Nanobody side chains at the surface of a bacterial Sel1 repeat protein

Target, a bacterial Sel1 repeat family protein: MSDIGMDLASGIAAFEAKEFAKALKLLSPLAEQGDPQSQYRMAIMYQNGLGLVKNELLAFKWMRAAADQGLALAQHGLGFMYLNGECAAKDPAQAARWFRLAAQQGLAGSQQTLGMMYEHGLGVGRDEAEARKWYQLARGGN

Starting binder, a nanobody of 113 residues: QVQLVESGGGLVQPGRSLRLSCAASGYILRLLSVAWYRQAPGKQRELVASISWEGTTKYADSVKGRFTISRDNGKNTVYLQMNSLKPEDTAVYYCNVPGFDYWGQGTQVTVSS

The predicted pose of the binder on its target:
């Protein structure tokens, strides 16, 4: 019997080592089976053409699947897709909603980004007190 | 308000190099995705290079192999190393967080013989 945990760990290690052909082989079946860590990395590979042909529709599909499962990194990645209009139509309000979910899980990059969105009134009403709150959390976390 | 400050531009001959710097006070740049854009007179601003907060880099086809974006966490600075400069690289260069519509003054790069 295969060890799904070992295949996931090996696939993540391959991705981290930029061995994207190997990462694809190990992570693609796990993503199809619903593993959110694999789905997130599949999304990054499709978004950037890493080890396969770039495909923005599949990048969004996999990022959304991982984000819907509550993976903070994927919620952040989906937030940036909406903020930039990359792989999704630009929608700052939608971006702020996804960044908030990741920020509430303590992801410092999402907390700082959400703070900047409140400071500039991007996708949310401008609110400097709310911005300051998120900036302080980002400084205290990772 | 957030204002990333660009520096390092100048007048250079074709084939030479420049390094641009993007710095901010009060923010931790390693927690941000940062991109360089450029705008020539009468043209739309275009993406040149980006580095995501987890380290993934992207480049416009026109600069791939010549420009390198990098991050120095110790200096809280993002750099754009521009090698083999061509006259068509002449523009004002800006750094920003992708998706934000607030721009600094930029830094002028002029490549001419």
């Amino acid at each position: 019997m295969s060890d799904i945990g070992m295949d996931l760990a090996s696939g993540i290690a391959a991705f981290e080592a930029k061995e994207f052909a190997k990462a694809l082989k190990l992570l693609s079946p796990l993503a199809e089976q619903g593993d959110p860590q694999s789905q997130y990395r599949m999304a990054i590979m499709y978004q950037n053409g890493l080890g396969l042909v770039k495909n923005e529709l599949l990048a969004f599909k996999w990022m959304r699947a991982a984000a819907d499962q509550g993976l903070a990194l994927a919620q952040h990645g989906l937030g940036f897709m909406y903020l930039n209009g990359e792989c999704a139509a630009k929608d700052p309000a939608q971006a702020a909603r996804w960044f908030r979910l990741a920020a509430q899980q303590g992801l410092a990059g999402s907390q700082q980004t959400l703070g900047m969105m409140y400071e500039h009134g991007l996708g949310v009403g401008r609110d400097e007190a709310e911005a300051r709150k998120w900036y302080q959390l980002a400084r205290g976390g990772n | 308000q957030v204002q990333l400050v660009e520096s390092g531009g100048g007048l250079v001959q074709p084939g030479r190099s420049l390094r641009l710097s993007c710095a901010a006070s009060g923010y931790i740049l390693r927690l941000l995705s940062v991109a360089w854009y450029r705008q020539a007179p009468g043209k739309q601003r275009e993406l040149v290079a980006s580095i995501s907060w987890e380290g993934t880099t992207k480049y416009a086809d026109s600069v791939k192999g010549r420009f390198t974006i990098s991050r120095d966490n110790g200096k809280n600075t993002v750099y754009l190393q521009m090698n083999s400069l061509k006259p068509e690289d002449t523009a004002v260069y800006y750094c920003n967080v992708p998706g934000f519509d607030y721009w600094g003054q930029g830094t002028q790069v002029t490549v001419s013989s």

The site lay mainly on target helices. In the starting design, CDR1 met target Phe80, Tyr135 and the stretch from Ala108 to Met116. CDR2 reached target Tyr40, Asn48, Leu73, His76 and Glu86, while CDR3 covered target Leu83, Met116, His120 and Leu122. Residues are numbered sequentially along each chain, not by an antibody scheme. All structures and binding changes described here were computed, not measured. Each candidate was compared with its parent sequence, the best design up to that point.

1. Leu31Phe/Thr56Ser was predicted to weaken binding. In CDR1, Leu31 had rested against target Ala108, Gly109 and Gln112, whereas phenylalanine kept only Gly109. In CDR2, serine preserved threonine's contact with target Asn48. The ring may have fitted poorly, although neither swap was tested alone.

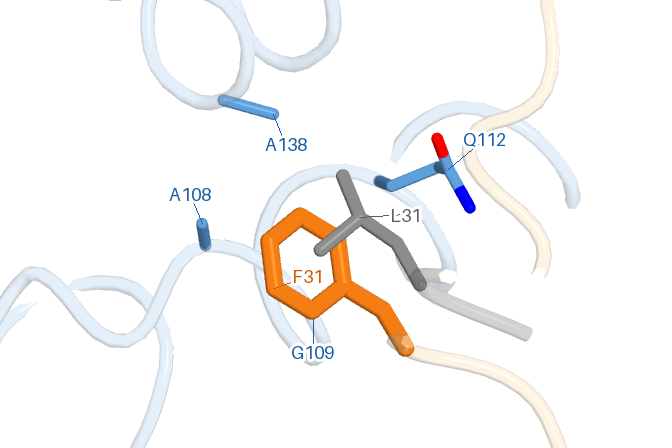
Leu31Phe beside target Ala108, Gly109 and Gln112, with the old side chain gray, the new one orange and target residues blue. Here and below, any dashes link polar atoms that lie close in one sampled model; some don't hold up in repeat predictions, and the text doesn't count them.

2. With Phe100Ser/Tyr102Ile, binding was predicted to weaken greatly. These CDR3 rings had both touched target His120, and Phe100 had also covered target Leu83, Met116 and Leu122. The candidate could not be placed reliably, plausibly because too much nonpolar surface had been removed.

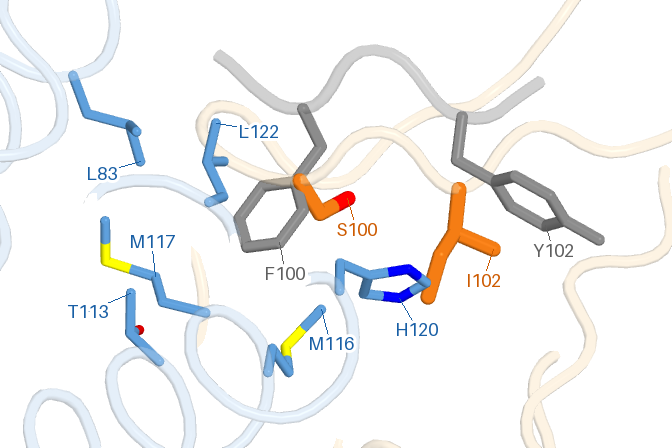
Phe100Ser/Tyr102Ile overlaid on the parent pose, near target Leu83, Met116, His120 and Leu122.

3. The CDR2 pair Trp53Leu/Thr56Asn was predicted to weaken binding severely. Trp53 had lain against target Leu73 and His76, and Thr56 against target Asn48. No dependable complex emerged, so loss of the broad indole ring was only a possible cause.

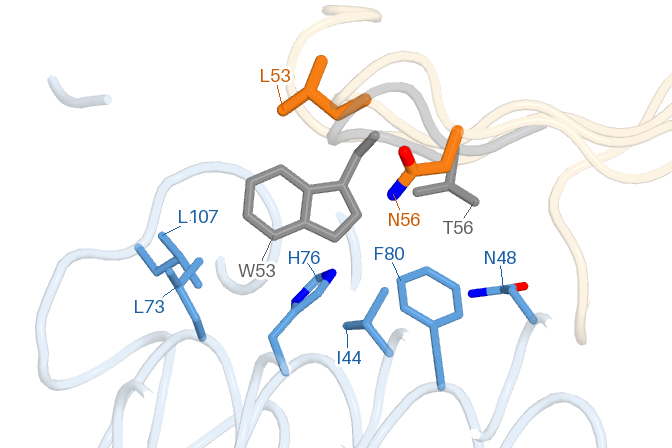
Trp53Leu/Thr56Asn superimposed on the parent pose, with target Asn48, Leu73 and His76.

4. Leu31Lys alone was predicted to weaken binding sharply. Leucine's contacts with target Ala108, Gly109 and Gln112 gave way to an uncertain binding orientation. This uncharged patch probably offered little compensation for stripping water from a lysine.

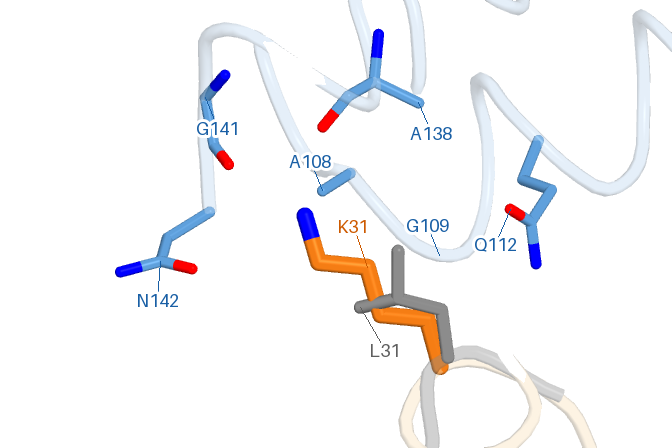
Leu31Lys laid onto the parent pose, beside target Ala108, Gly109 and Gln112.

5. For Trp53Asn/Lys58His, the prediction was much weaker binding. Besides removing the CDR2 indole, the swaps replaced a lysine that had hydrogen bonded to target Asn48 and formed a salt bridge with target Glu86. No trustworthy pose was obtained, and the two effects could not be separated.

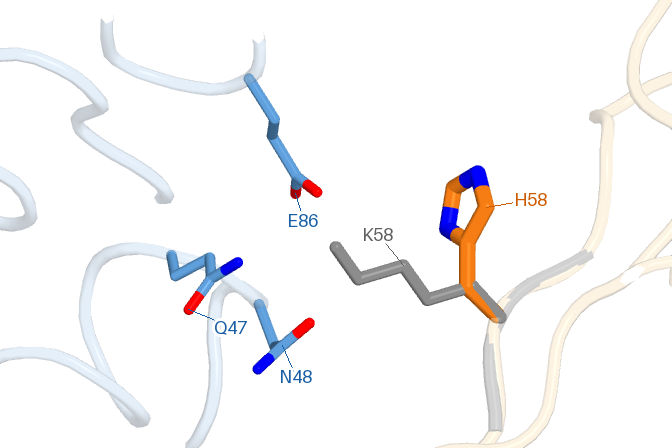
Lys58His overlaid on the parent pose, near target Gln47, Asn48 and Glu86.

6. Gly99Tyr was predicted to strengthen binding and entered the parent sequence. The CDR3 glycine had only grazed the target, but tyrosine packed against target Leu83 and Asn84 and hydrogen bonded to the latter. A ring with a polar tip apparently suited this mixed surface. The pose shifted, bringing binder Leu31 onto target Leu73 and His76 and breaking the salt bridge from binder Lys58.

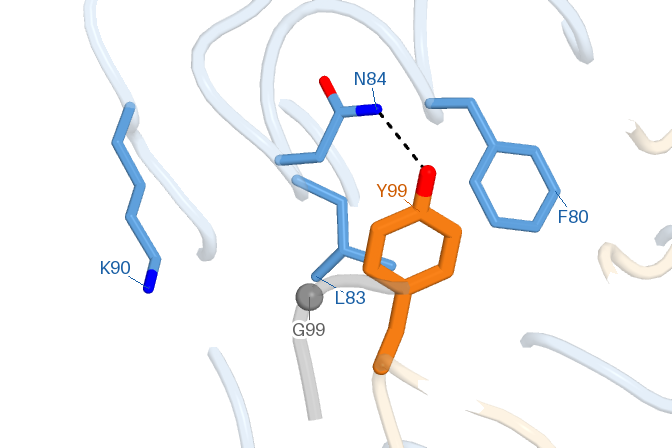
Gly99Tyr with target Phe80, Leu83, Asn84 and Lys90.

7. Ser33His/Thr56Phe was predicted to strengthen binding, and both swaps were carried forward. In CDR1, Ser33 had by now no stable partner, whereas histidine reached target Phe80. Phe56 gave up threonine's hydrogen bond to target Asn48 but still lay against that residue and added target Ile44 and Leu50. Either larger side chain could have helped by covering more nonpolar surface.

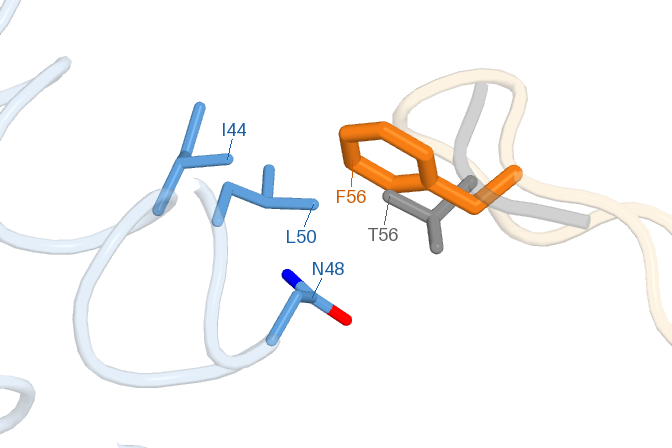
Thr56Phe with target Ile44, Asn48 and Leu50.

8. Trp53Val/Tyr102His was predicted to weaken binding markedly. Binder Trp53 had spanned target Tyr40, His76, Gly77 and Phe80. Binder Tyr102 had touched target Met116, Glu119 and His120, hydrogen bonding to the last two. Neither replacement held a consistent contact, suggesting that both were too short.

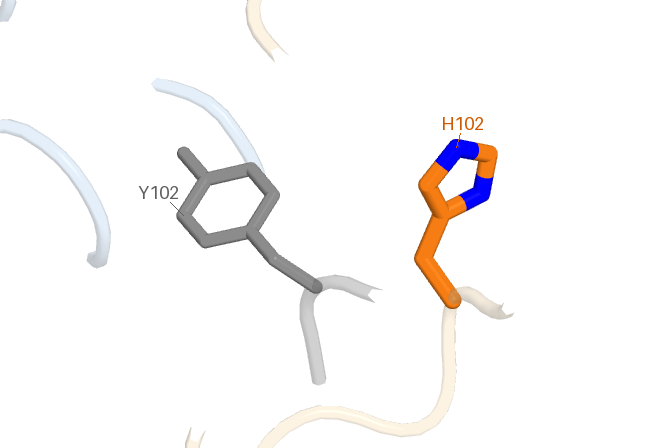
Tyr102His, with the parent binder laid onto the new pose and no target residue near enough to draw.

9. The single swap Gly26Asp was predicted to weaken binding greatly. The backbone of this CDR1 glycine had hydrogen bonded to target Arg139. Aspartate found no lasting partner despite its complementary charge, and the pose moved, separating binder Ile28 from target Ala108. The loop may have needed a conformation that glycine adopts more easily.

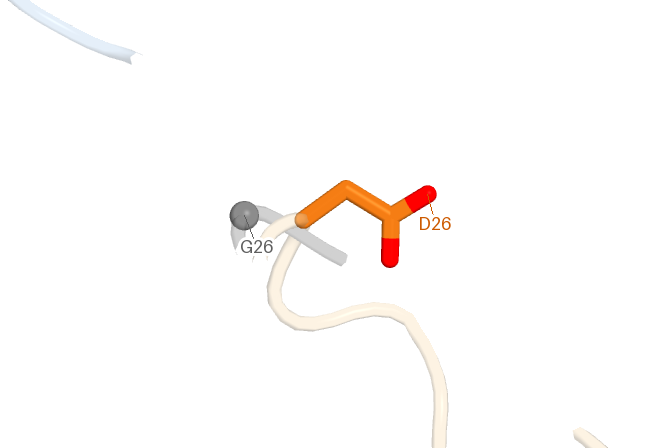
Gly26Asp, with the parent binder superimposed on the new pose and no target residue within drawing range.

10. Glu54Ser/Phe100Leu, predicted to strengthen binding, became the parent sequence. Position 54 of CDR2 stayed at the fringe, near target Ile44. Leu100 kept target Leu83 and Met116 but gave up the ring's contacts with target Thr113, Met117 and Leu122. Elsewhere, binder Val2 met target Tyr135, binder Trp53 met target Ile44, and binder His33 hydrogen bonded to target Asn84. One or both smaller residues may have let the wider interface settle.

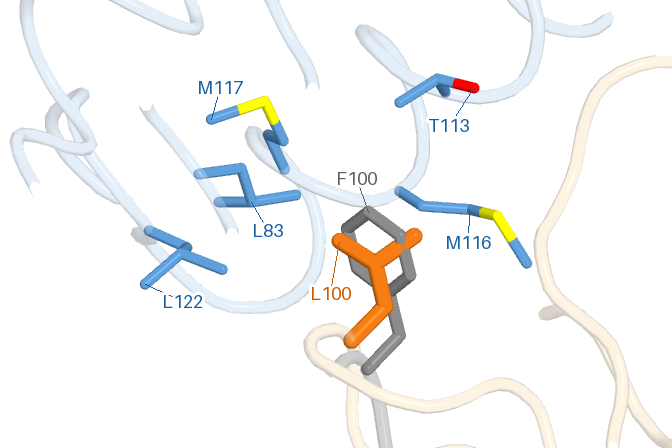
Phe100Leu among target Leu83, Thr113, Met116, Met117 and Leu122.

11. With Leu31Tyr/Leu100Phe, predicted binding weakened substantially. Binder Leu31 had nestled among target Leu73, His76, Leu107 and Gly109, its backbone hydrogen bonded to His76, whereas tyrosine touched only target Ala108 and Gly109. The restored Phe100 made broad contacts, but binder Val2 lost target Met116 and Tyr135. Extra bulk seemed to disturb the fit.

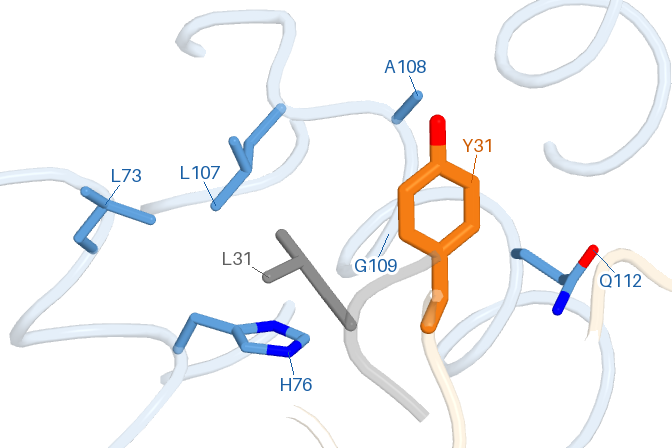
Leu31Tyr with target Leu73, His76, Leu107, Ala108 and Gly109.

12. The CDR3 pair Tyr99Leu/Leu100Asn was predicted to weaken binding severely. Leu99 kept target Leu83 but left Asn84 for Met116 and Leu122, adding a backbone hydrogen bond to target His120. Asn100 merely brushed target Met116, and binder Ile28 lost its hydrogen bond to target Gln112. A polar amide was probably a poor substitute for leucine on this hydrophobic patch.

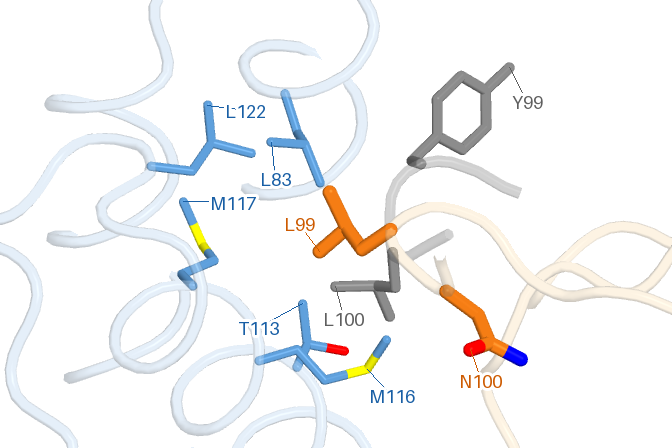
Tyr99Leu/Leu100Asn near target Leu83, Met116 and Leu122, with the parent binder laid onto the new pose.

13. Tyr27Arg/His33Leu brought a large predicted weakening of binding. In CDR1, Tyr27 had leaned on target Gln112 and Tyr135, while His33 had touched target Phe80 and hydrogen bonded to target Asn84. Leucine's side chain cannot make that bond, but without a credible pose the cause stayed unresolved.

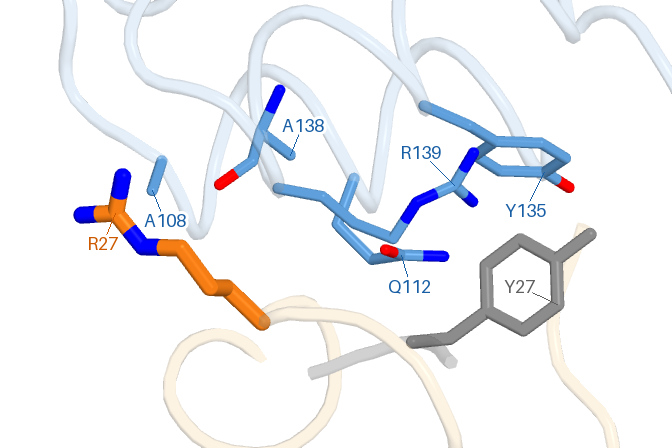
Tyr27Arg overlaid on the parent pose, near target Gln112, Tyr135 and Arg139.

14. Ser54Ile/Phe56Asn was predicted to weaken binding considerably. Ile54 gained packing against target Ile44, while Asn56 hydrogen bonded to target Asn48 but no longer reached target Leu50. Binder Trp53 lost target Ile44, and binder Leu31 lost target Leu73. The new contacts apparently did not repay this lost nonpolar packing.

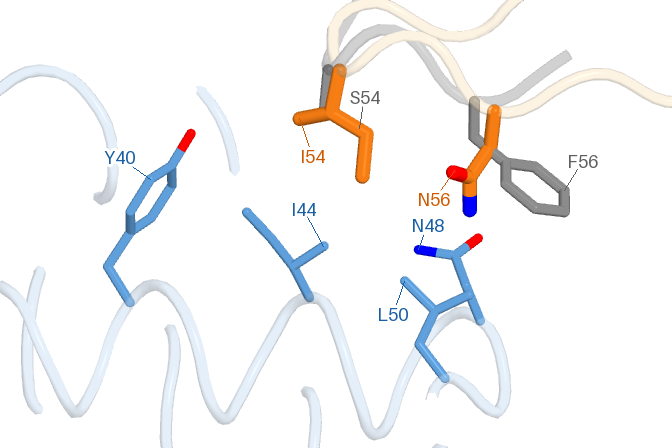
Ser54Ile/Phe56Asn with target Tyr40, Ile44, Asn48 and Leu50.

15. For Leu31Arg, binding was predicted to weaken sharply. The pose shifted, and arginine left target Leu73, His76 and Leu107, hydrogen bonding instead to target Gln112 and the backbone of Ala138, Gly141 and Asn142. Binder Lys58 also came near the like-charged target Lys54. As with lysine at position 31, a long charged side chain seemed unable to replace a compact hydrophobic one.

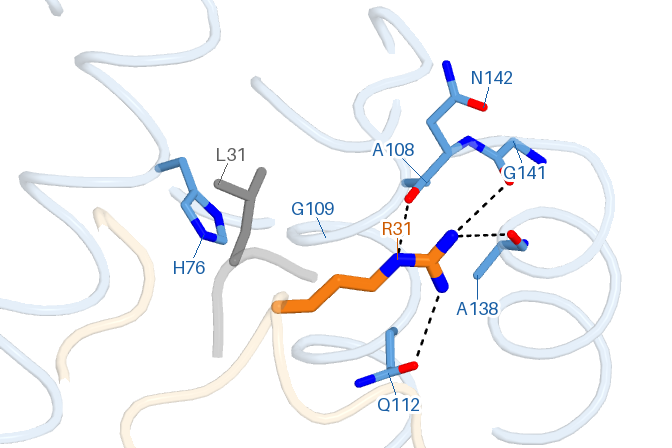
Leu31Arg with target His76, Gln112, Ala138, Gly141 and Asn142.

16. The double reversion Tyr99Gly/Leu100Phe was predicted to weaken binding greatly. Glycine surrendered the packing against target Leu83 and Asn84, and Phe100 covered target Met116, Met117, His120 and Leu122 but not Leu83. Binder Tyr102 also lost its hydrogen bond to target Glu119. The result agreed with the benefit of Tyr99 isolated in candidate 6.

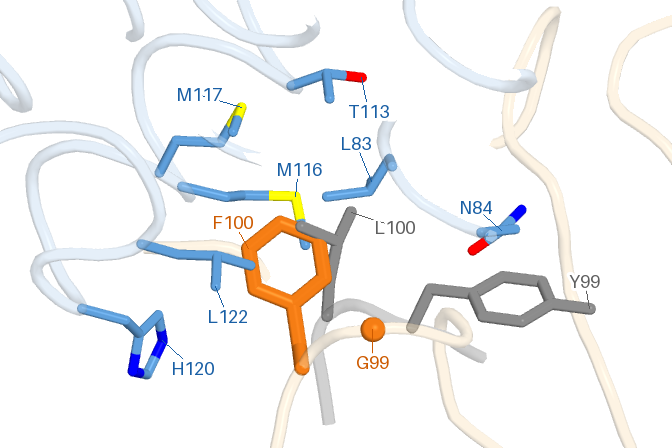
Tyr99Gly/Leu100Phe with target Leu83, Asn84, Met116 and His120.

17. Ile28Thr was predicted to leave binding essentially unchanged and was not adopted. Threonine lost isoleucine's packing against target Ala108 and Gln112 but kept the backbone hydrogen bond to Gln112. At this CDR1 position, the main chain may have mattered more than the side chain.

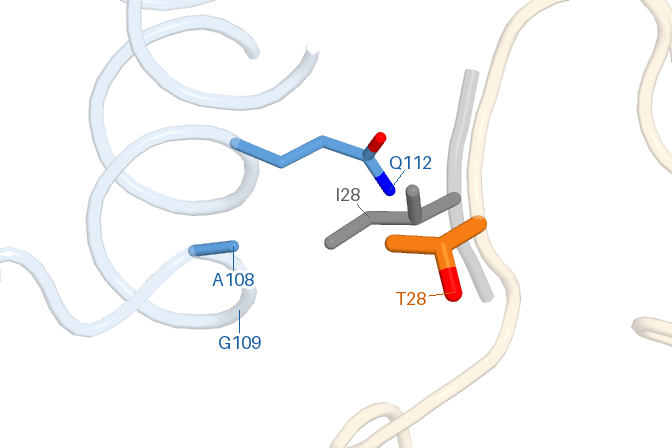
Ile28Thr beside target Ala108, Gly109 and Gln112.

The best design was candidate 10, which carried Ser33His/Glu54Ser/Thr56Phe/Gly99Tyr/Phe100Leu. Its interface was modelled with confidence, and it was predicted to bind far more strongly than the starting nanobody.

Final sequence: QVQLVESGGGLVQPGRSLRLSCAASGYILRLLHVAWYRQAPGKQRELVASISWSGFTKYADSVKGRFTISRDNGKNTVYLQMNSLKPEDTAVYYCNVPYLDYWGQGTQVTVSS

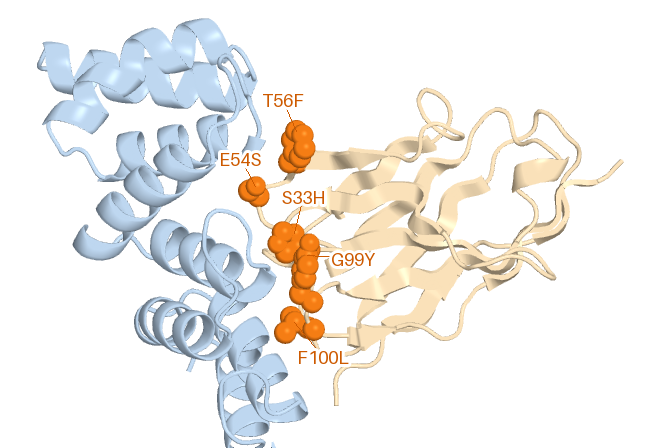
The final complex, with the target pale blue, the binder pale orange and side chains that differ from the start as orange spheres.

The predictions favored a binder that laid hydrophobic and aromatic side chains across the target helices from all three CDRs. Single swaps gave the clearest evidence, supporting tyrosine at binder position 99 against target Leu83 and Asn84, leucine at 31 against target Leu73, His76 and Leu107, and glycine at 26 beside target Arg139.

Paired swaps pointed, less certainly, to rings at five more binder positions: Trp53 over target His76 and Phe80, Phe56 by target Leu50, His33 by target Phe80 and Asn84, Tyr27 by target Tyr135, and Tyr102 by target Glu119 and His120. They also favored binder Leu100 on target Leu83 and Met116, together with a small Ser54 in CDR2. Binder position 28 tolerated threonine, with its backbone hydrogen bond intact.

The predictions disfavored positive charge or aromatic bulk at binder position 31, aspartate at 26, and combinations that shrank Trp53 or Tyr102 or made position 100 polar. New hydrogen bonds were not enough where they came at the expense of established hydrophobic packing.